The target was large ribosomal subunit protein bL12 from Bifidobacterium longum subsp. infantis: MAKYTNDELLEAFGEMTLVELSEFVKAFEEKFDVEAAAPVAAVAAVAGAAAPAEEEKDEFDVILSAVGDKKIQVIKAVRAITSLGLAEAKALVDGAPKAVLEKAKKEDAEKAKAQLEEAGASVELK

The starting antibody Fv, with heavy (HC) and light (LC) chains each numbered sequentially: VH: QVQLVQSGAEVKKPGASVKVSCKAFGYTFTDFNIHWVRQAPGQGLEWVGWINPYINRINYAQKFQGRVTMTRDTSISTAYMELSRLRSDDTAVYYCARFDHDYNVFDIWGQGTMVTVSS VL: DIQMTQSPSSVSASVGDRVTIACRASESHENPPNWYQQRPGKAPQLLIYAASTLESGVPSRFSGSGSGTDFTLTINSLQPEDFATYYCQQNHEATFTFGGGTKLEIK

Backbone model:
């Protein structure tokens, strides 16, 4: 595997015209079967900035969007997350889509989402 | 082997704050909620609140909302309860307890921490 | 909030007696109560969970029963080590409530 430093690659790209760089980006996307996303700030500047990107949220609701095939495991995860009793947790799961947590910090919401997904649920952070 | 060990007794003046620690041994700290329960001298048990140490989620009894803060440090398997604006009727033994949600029980209790509030 | 009313607040009894302690919840819920024993100067210990299931190591002279809002703890043939305070406990909507306690004293 060839090793190039980031500085070496940047030097090479700096010698390209904008047209050449655009063509390289398309070739890169085709070779690796990916789509490069433009930076939000750069896209906004070029497009004349229709609306600025909203500030990233620091609190999320953890929404149980679908229960999946392992309902009992999802109920167990909901109990661990919420400290609800069995009947209350079952009612929450039966009422999906429904919030399991509200106004959780990003890191904590992601942990709760992972715990629910490991149990087989589909989860959205909103 | 499985145990909760609490910090030592505290004497405080009215208006001060107290922070009690609860260190977990012999189990995975983040797998269980930690509850705080207090008992004034000669009185019954009073639930203060809980913390989920994995997702850092908290629920306080209404009576203590605004005066209690529950935190944890997962790197040292320790939960904390801080009670502010102390008054003489906050004099109590403060227990931490592990809650097992599968059985819906408090299965392991700390030894208790006496907090005395006097002028 | 669920309130748990325990009665009596205290009872005097002799070794060998049968004692019954009552616990009433203000509302009926599917989370049956637990019972805890607290000896003087000690932390509480789980005695019975889910209204009637004995914790491991608890002597068979202890039993729990009840349903709906009314629950009892019964101690058959009291032993010296049973003189303690007993608490029922229940939770609903992630909040937790203890009964006021029943102090069991030697007559």
């Amino acid at each position: 595997m060839a090793k190039y430093t980031n500085d070496e690659l940047l030097e090479a790209f700096g010698e390209m015209t904008l047209v050449e760089l655009s063509e390289f980006v398309k070739a890169f996307e085709e070779k690796f079967d990916v789509e490069a996303a433009a930076p939000v700030a750069a896209v906004a500047a070029v497009a004349g900035a229709a609306a600025p990107a909203e500030e990233e949220k620091d609190e999320f609701d953890v929404i149980l969007s679908a229960v999946g095939d392992k309902k009992i495991q999802v109920i167990k995860a909901v109990r661990a997350i919420t400290s609800l009793g069995l009947a209350e947790a079952k009612a929450l799961v039966d009422g999906a889509p429904k919030a399991v947590l509200e106004k959780a910090k990003k890191e904590d919401a992601e942990k709760a989402k992972a715990q629910l997904e490991e149990a087989g649920a589909s989860v959205e952070l909103k | 082997q499985v145990q909760l060990v609490q910090s030592g007794a505290e004497v405080k003046k009215p208006g001060a704050s107290v922070k009690v620690s609860c260190k977990a041994f012999g189990y995975t700290f983040t797998d269980f909620n930690i509850h705080w329960v207090r008992q004034a001298p000669g009185q019954g048990l009073e639930w203060v609140g809980w913390i989920n140490p994995y997702i850092n989620r908290i629920n306080y009894a209404q009576k203590f909302q605004g005066r209690v803060t529950m935190t944890r440090d997962t790197s040292i398997s320790t939960a904390y309860m801080e009670l502010s604006r102390l008054r003489s009727d906050d004099t109590a033994v403060y227990y931490c307890a592990r809650f097992d949600h599968d059985y819906n029980v408090f299965d392991i209790w700390g030894q208790g921490t006496m907090v005395t509030v006097s002028s | 909030d669920i309130q748990m009313t325990q009665s009596p607040s205290s009872v005097s009894a002799s070794v060998g007696d049968r004692v019954t302690i009552a616990c009433r919840a203000s509302e009926s819920h599917e989370n049956p109560p637990n019972w805890y024993q607290q000896r003087p100067g000690k932390a509480p210990q789980l005695l019975i969970y889910a209204a009637s299931t004995l914790e491991s190591g608890v002597p068979s002279r202890f039993s729990g029963s009840g349903s709906g809002t009314d629950f009892t703890l019964t101690i058959n043939s009291l032993q010296p080590e049973d003189f303690a305070t007993y608490y029922c406990q229940q939770n609903h909507e992630a909040t937790f409530t203890f009964g006021g306690g029943t102090k069991l004293e030697i007559k």

Every structure and outcome here reflects a prediction model's reading of the interface rather than a laboratory measurement.

The first design combined HC Tyr54Trp and Arg57Asn, and predicted affinity was about unchanged. HC Trp54 met target Lys111 as tyrosine had. HC Asn57 stayed against target Leu101, trading arginine's hydrogen bond to the Glu102 backbone for one to the Ile81 backbone. The starting antibody remained the current lead.

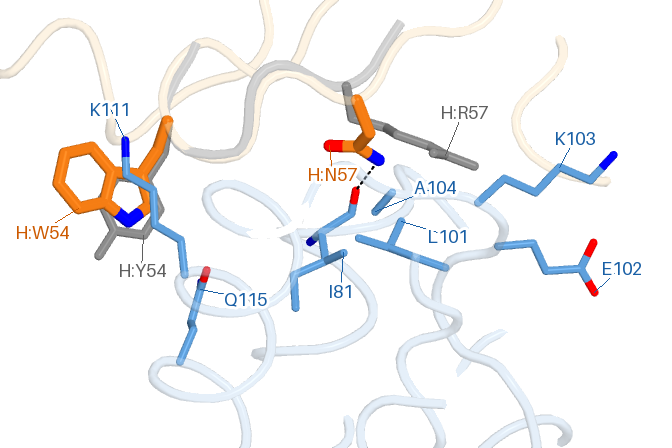
HC Tyr54Trp and Arg57Asn near target Ile81, Leu101 and Lys111, with old side chains gray, new ones orange and target residues blue. Dashes in these pictures mark polar contacts in a single prediction; only those that persist from model to model count as bonds in the text.

HC Tyr54Asp and Arg57Asn with LC Glu93Gly made binding far less likely, by the model. No reliable complex emerged. Since HC Asn57 had been tolerated, suspicion fell on removing the ring beside target Lys111 or loosening the LC backbone that bonded to target Glu88.

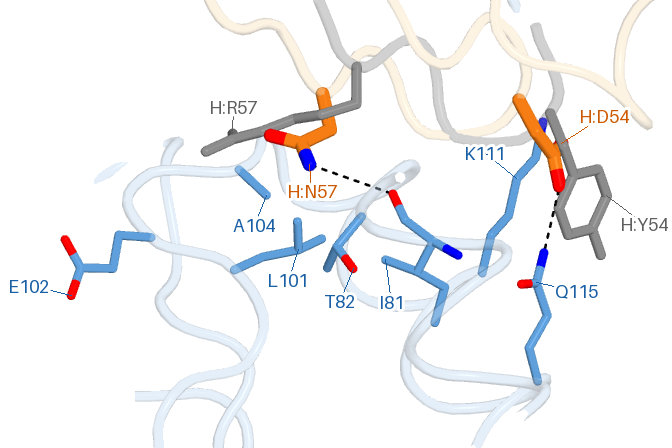
HC Tyr54Asp and Arg57Asn near target Ile81, Leu101 and Lys111.

Pairing HC Tyr54Trp with Ile55Val had a neutral predicted effect. The shorter valine kept target Lys111 and Ala112 but lost Ile81. Hydrogen bonds from HC positions 33 and 54 disappeared, while HC Asn52 gained one to the target Ile81 backbone and HC Asp102 reached target Glu15 and Met16, perhaps compensating.

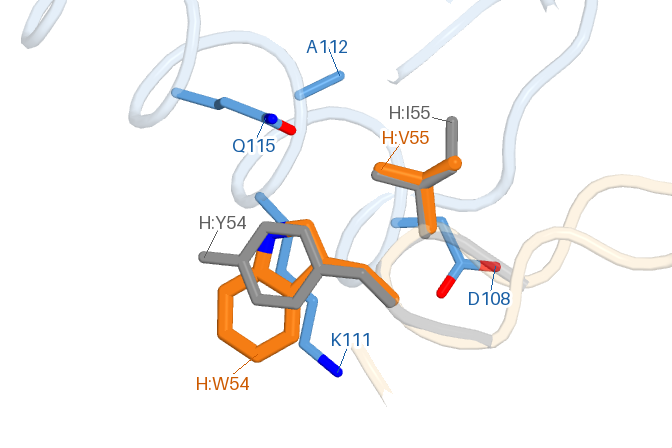
HC Tyr54Trp and Ile55Val near target Lys111 and Ala112, with the old binder overlaid on the new pose.

HC Asn33Phe and Tyr54Trp with LC Glu93Asn were expected to enhance affinity. HC Asn33 had hydrogen-bonded to target Ser83; phenylalanine instead covered Ala80, Thr82 and Ser83, where a target helix runs into a loop. HC Asn52 added a bond to the target Ile81 backbone. The other substitutions preserved their contacts, making the new ring a plausible, though not isolated, cause. This design became the current lead.

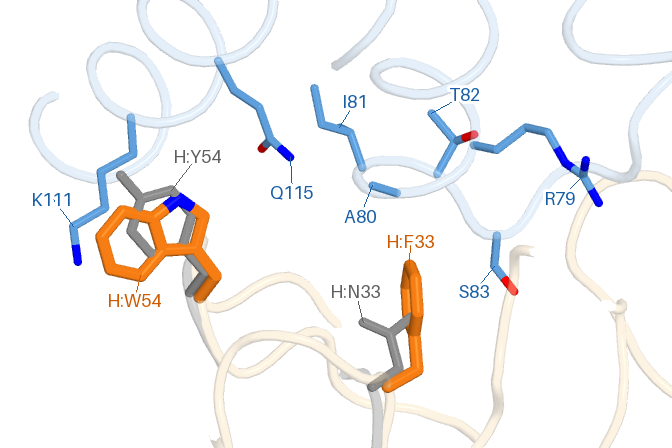
HC Asn33Phe and Tyr54Trp near target Ala80, Thr82, Ser83 and Lys111.

For HC Phe33His with LC Glu30Ile and Asn91Ala, the predicted effect was negative. Histidine hydrogen-bonded to target Ser83 and the Ala80 backbone but covered less of the helix end, and HC Ile55 lost target Ile81, Leu101 and Ala112. LC Ile30 added contact with target Glu88, while LC Ala91 made no lasting contact. New polar bonds apparently did not repay the lost packing.

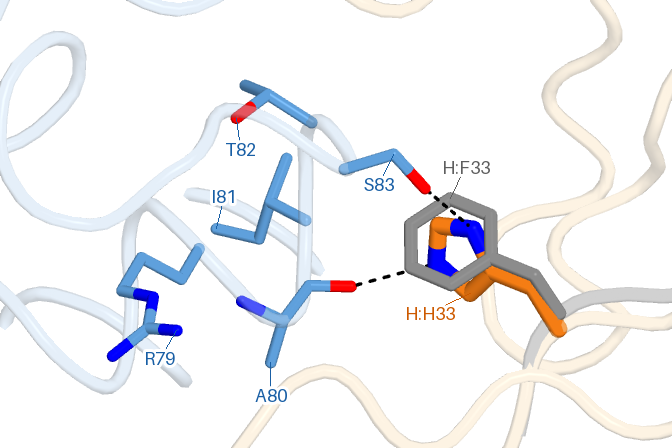
HC Phe33His beside target Ala80, Thr82 and Ser83.

HC Phe33Thr with Trp54Gln was expected to reduce affinity sharply. The model could not place the antibody confidently. The rings lying against target Ala80, Thr82, Ser83 and Lys111 had been removed together, so neither loss could be blamed alone.

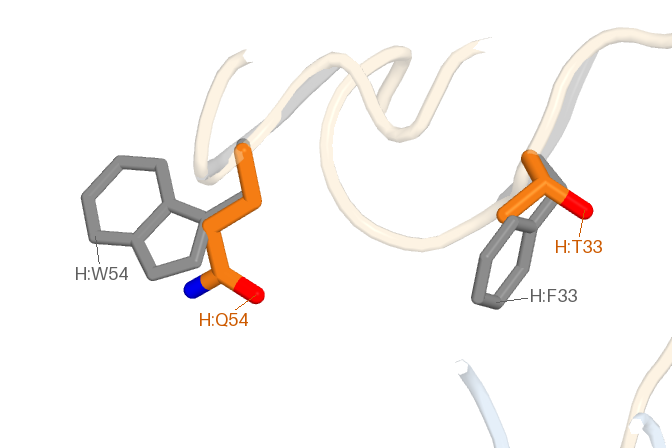
HC Phe33Thr and Trp54Gln, with the old binder overlaid on the new pose.

With HC Trp54Glu and Asn56Ala plus LC Asn31Tyr, the predicted effect was strongly negative. There was no dependable pose to inspect. In the current lead, LC Asn31 hydrogen-bonded to target Glu88 and HC Asn56 only grazed target Asp108. Glutamate might seem suited to target Lys111, but nearby Asp108 could have repelled it.

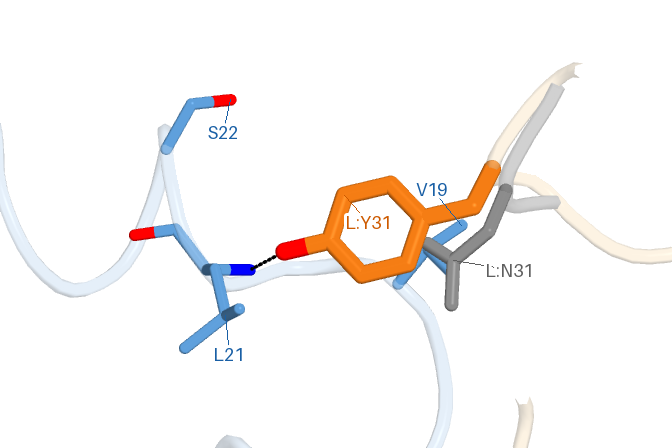
LC Asn31Tyr near target Val19, Leu21 and Ser22, with the old binder overlaid on the new pose.

HC Ile55Val and Asn104Glu made the antibody more likely to bind, by the model. HC Asn104 had scarcely reached the target; glutamate formed a salt bridge with target Arg79, rested against Gly85 and hydrogen-bonded to the Leu86 backbone. Valine gave up target Ile81 and Leu101, so the longer, charged side chain seemed the likelier contributor. Both substitutions were carried forward.

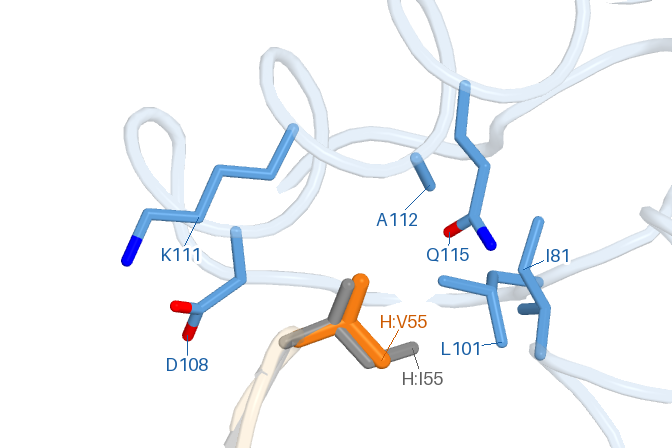
HC Ile55Val among target Ile81, Leu101, Lys111 and Ala112.

HC Arg57Asn and His101Tyr with LC His92Arg left expected affinity much the same. HC Asn57 exchanged bonds to the target Glu102 and Lys103 backbone for one to Ile81, and HC Tyr101 retained target Arg79 and Ala80. A new salt bridge between HC Arg72 and target Asp108 may have offset the hydrogen bonds lost by LC position 92 and HC Glu104. The current lead stood.

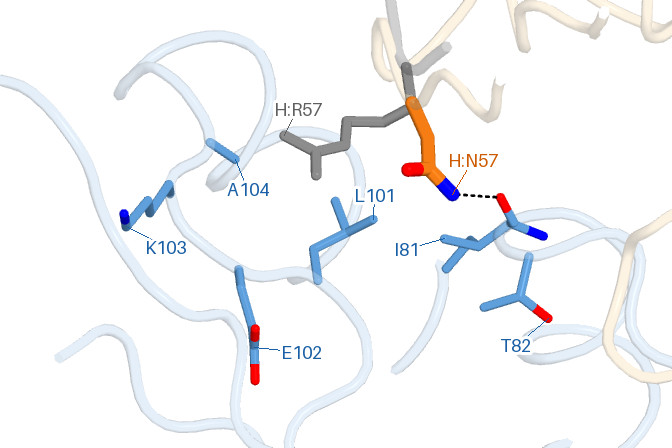
HC Arg57Asn near target Ile81, Leu101, Glu102 and Lys103.

A design carrying HC His101Ser with LC His92Lys and Ala94Thr was expected to reduce affinity. Serine kept the backbone hydrogen bond to target Arg79 but lost the ring's packing against Arg79 and Ala80. LC Lys92 lost the bond to target Glu88, and LC Thr94 shifted from target Ser83 to Leu84. These changes apparently outweighed a new bond between HC Trp50 and target Ser83.

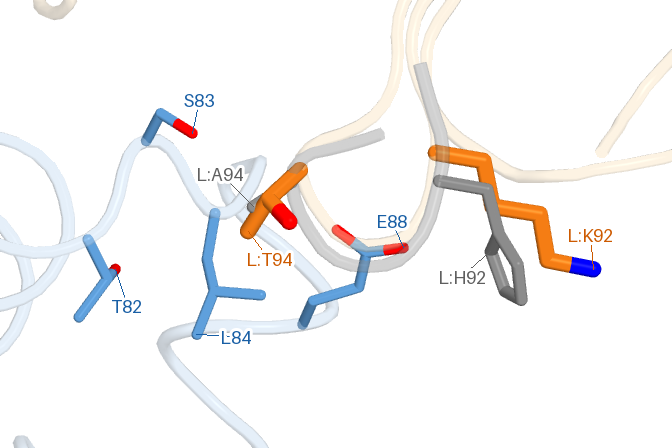
LC His92Lys and Ala94Thr near target Ser83, Leu84 and Glu88.

For HC Arg57Asn with LC Asn91His and His92Arg, the predicted effect was slightly positive. HC Asn57 again bonded to the target Ile81 backbone, and HC Arg72 paired with target Asp108, this time with HC Glu104 keeping its bond to target Leu86. LC His91 only brushed the target loop, and LC Arg92 gave up the bond to target Glu88, so the contacts did not clearly explain the gain. This became the current lead.

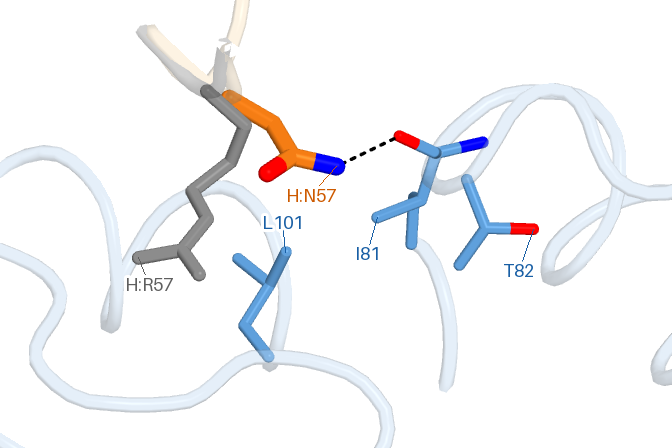
HC Arg57Asn near target Ile81, Thr82 and Leu101, with the old binder overlaid on the new pose.

HC Phe33His with Asn52Leu made binding far less likely, by the model. Leucine touched target Ile81 but could not replace asparagine's hydrogen bonds to the Ala80 and Ile81 backbone. Histidine lost target Ile81 and Thr82, and HC Asp102 lost its bond to target Arg79. Helix ends expose backbone carbonyls, which probably favored the amide at HC position 52.

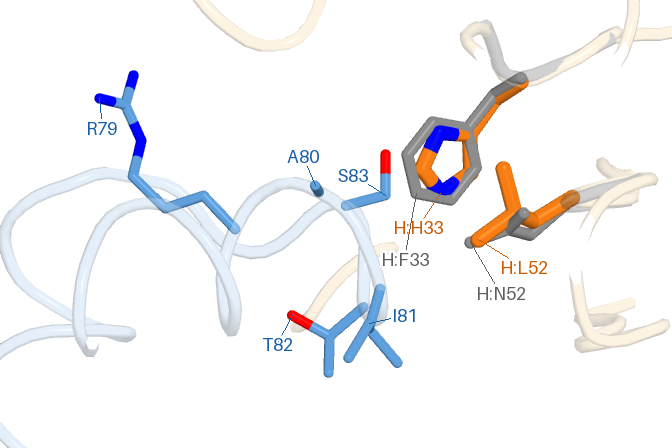
HC Phe33His and Asn52Leu beside target Ala80, Ile81 and Ser83.

HC Trp54Gln and Val55Tyr with LC Asn93Arg produced little predicted change and were not kept. Glutamine lost the packing against target Lys111 but bonded to it through the backbone, while tyrosine added target Ile81, possibly compensating. LC position 93 still held target Glu88 through its backbone, an interaction that needs no particular side chain.

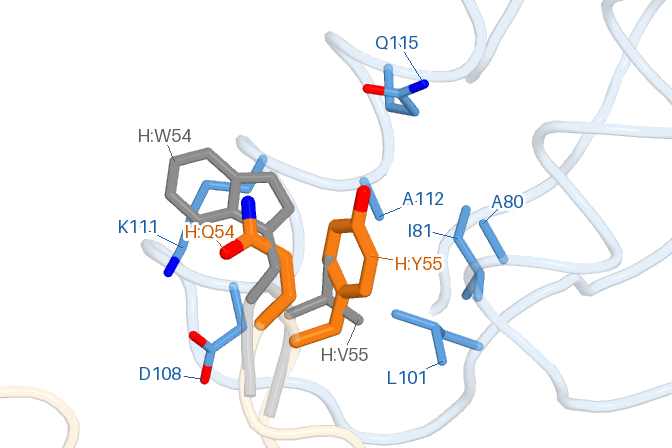
HC Trp54Gln and Val55Tyr near target Ile81, Lys111 and Ala112.

After HC His101Tyr with LC Glu30Ser and His91Gln, expected affinity was about level with the current lead, which stayed. Tyrosine again matched histidine against target Arg79 and Ala80. LC Ser30 drew back from target Ala87, LC Gln91 remained peripheral, and HC Glu104 lost its bond to target Leu86 without evident cost.

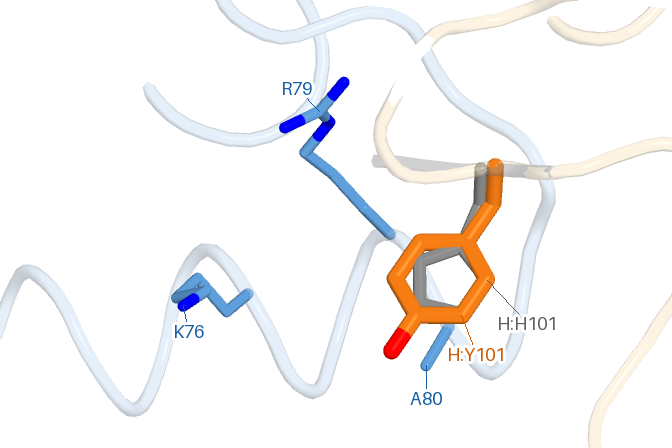
HC His101Tyr beside target Lys76, Arg79 and Ala80.

HC Trp50Tyr and Asn57Ile were expected to reduce affinity greatly. Tyrosine replaced tryptophan's packing against target Thr82 with a hydrogen bond to its backbone. Isoleucine kept target Leu101 but had no polar group for the Ile81 backbone. Links from HC Arg72, HC Asp102 and LC Asn31 also vanished, suggesting a disturbance across the interface.

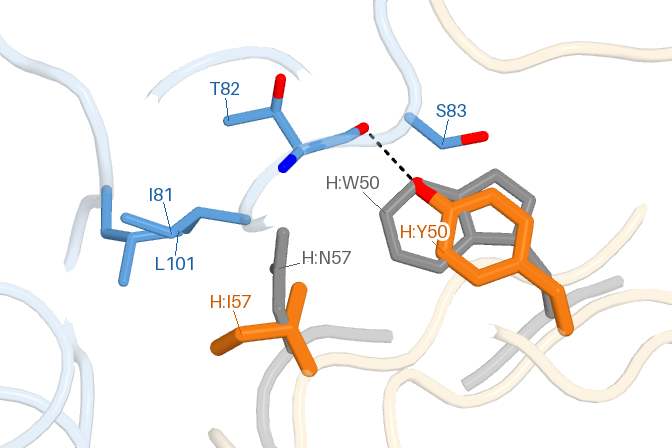
HC Trp50Tyr and Asn57Ile near target Ile81, Thr82, Ser83 and Leu101.

HC Phe33His and Val55Lys with LC Arg92Lys had a strongly negative predicted effect. The model found no trustworthy arrangement. Beyond losing phenylalanine, this design put a positive charge where valine had touched target Lys111 and Ala112, a possible source of repulsion.

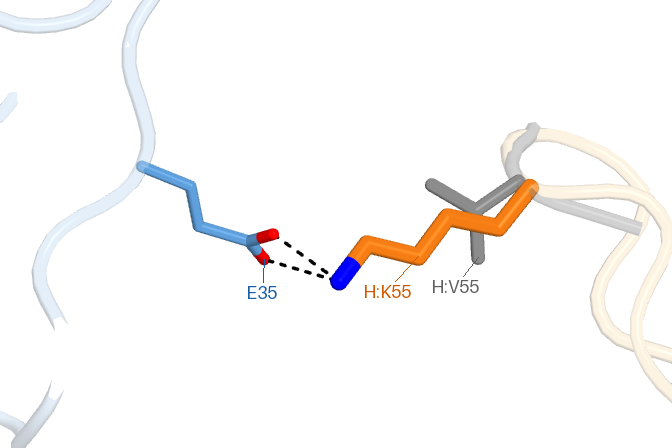
HC Val55Lys with target Glu35, the old binder overlaid on the new pose.

The best design overall carried HC Asn33Phe, Tyr54Trp, Ile55Val, Arg57Asn and Asn104Glu with LC Asn91His, His92Arg and Glu93Asn. By the model, it was far more likely to bind than the starting antibody, and its interface was confidently predicted.

Its sequence: VH: QVQLVQSGAEVKKPGASVKVSCKAFGYTFTDFFIHWVRQAPGQGLEWVGWINPWVNNINYAQKFQGRVTMTRDTSISTAYMELSRLRSDDTAVYYCARFDHDYEVFDIWGQGTMVTVSS VL: DIQMTQSPSSVSASVGDRVTIACRASESHENPPNWYQQRPGKAPQLLIYAASTLESGVPSRFSGSGSGTDFTLTINSLQPEDFATYYCQQHRNATFTFGGGTKLEIK

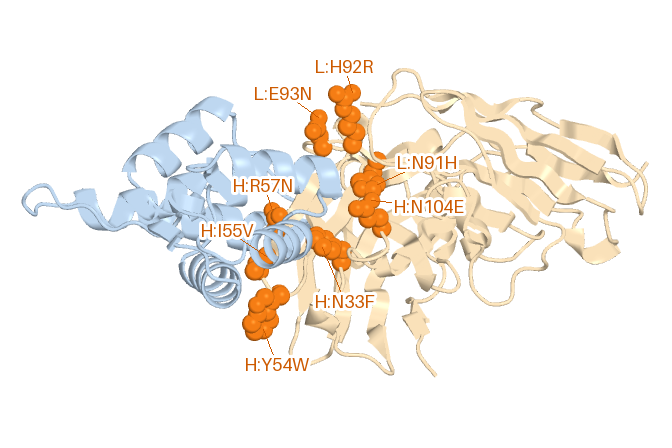
The final complex, with the target pale blue, the binder pale orange and substituted side chains as orange spheres.

The predictions favored a binder that gripped the target's helix end and loop from Arg79 to Glu88. Aromatic HC Phe33 and Trp50 covered target Thr82 and Ser83, while the amides of HC Asn52 and Asn57 bonded to the adjoining backbone. Target Arg79 suited a ring at HC position 101, histidine or tyrosine, and glutamate at HC position 104. At the edges, uncharged HC residues 54 and 55 met target Lys111, and LC Asn31 and the backbone of LC position 93 held target Glu88.

The predictions disfavored designs with histidine or threonine at HC position 33, acids at 54, lysine at 55, aliphatic residues at 52 or 57, or smaller side chains at 50 or 101. Each of these came with other substitutions, so their individual costs remained inferences.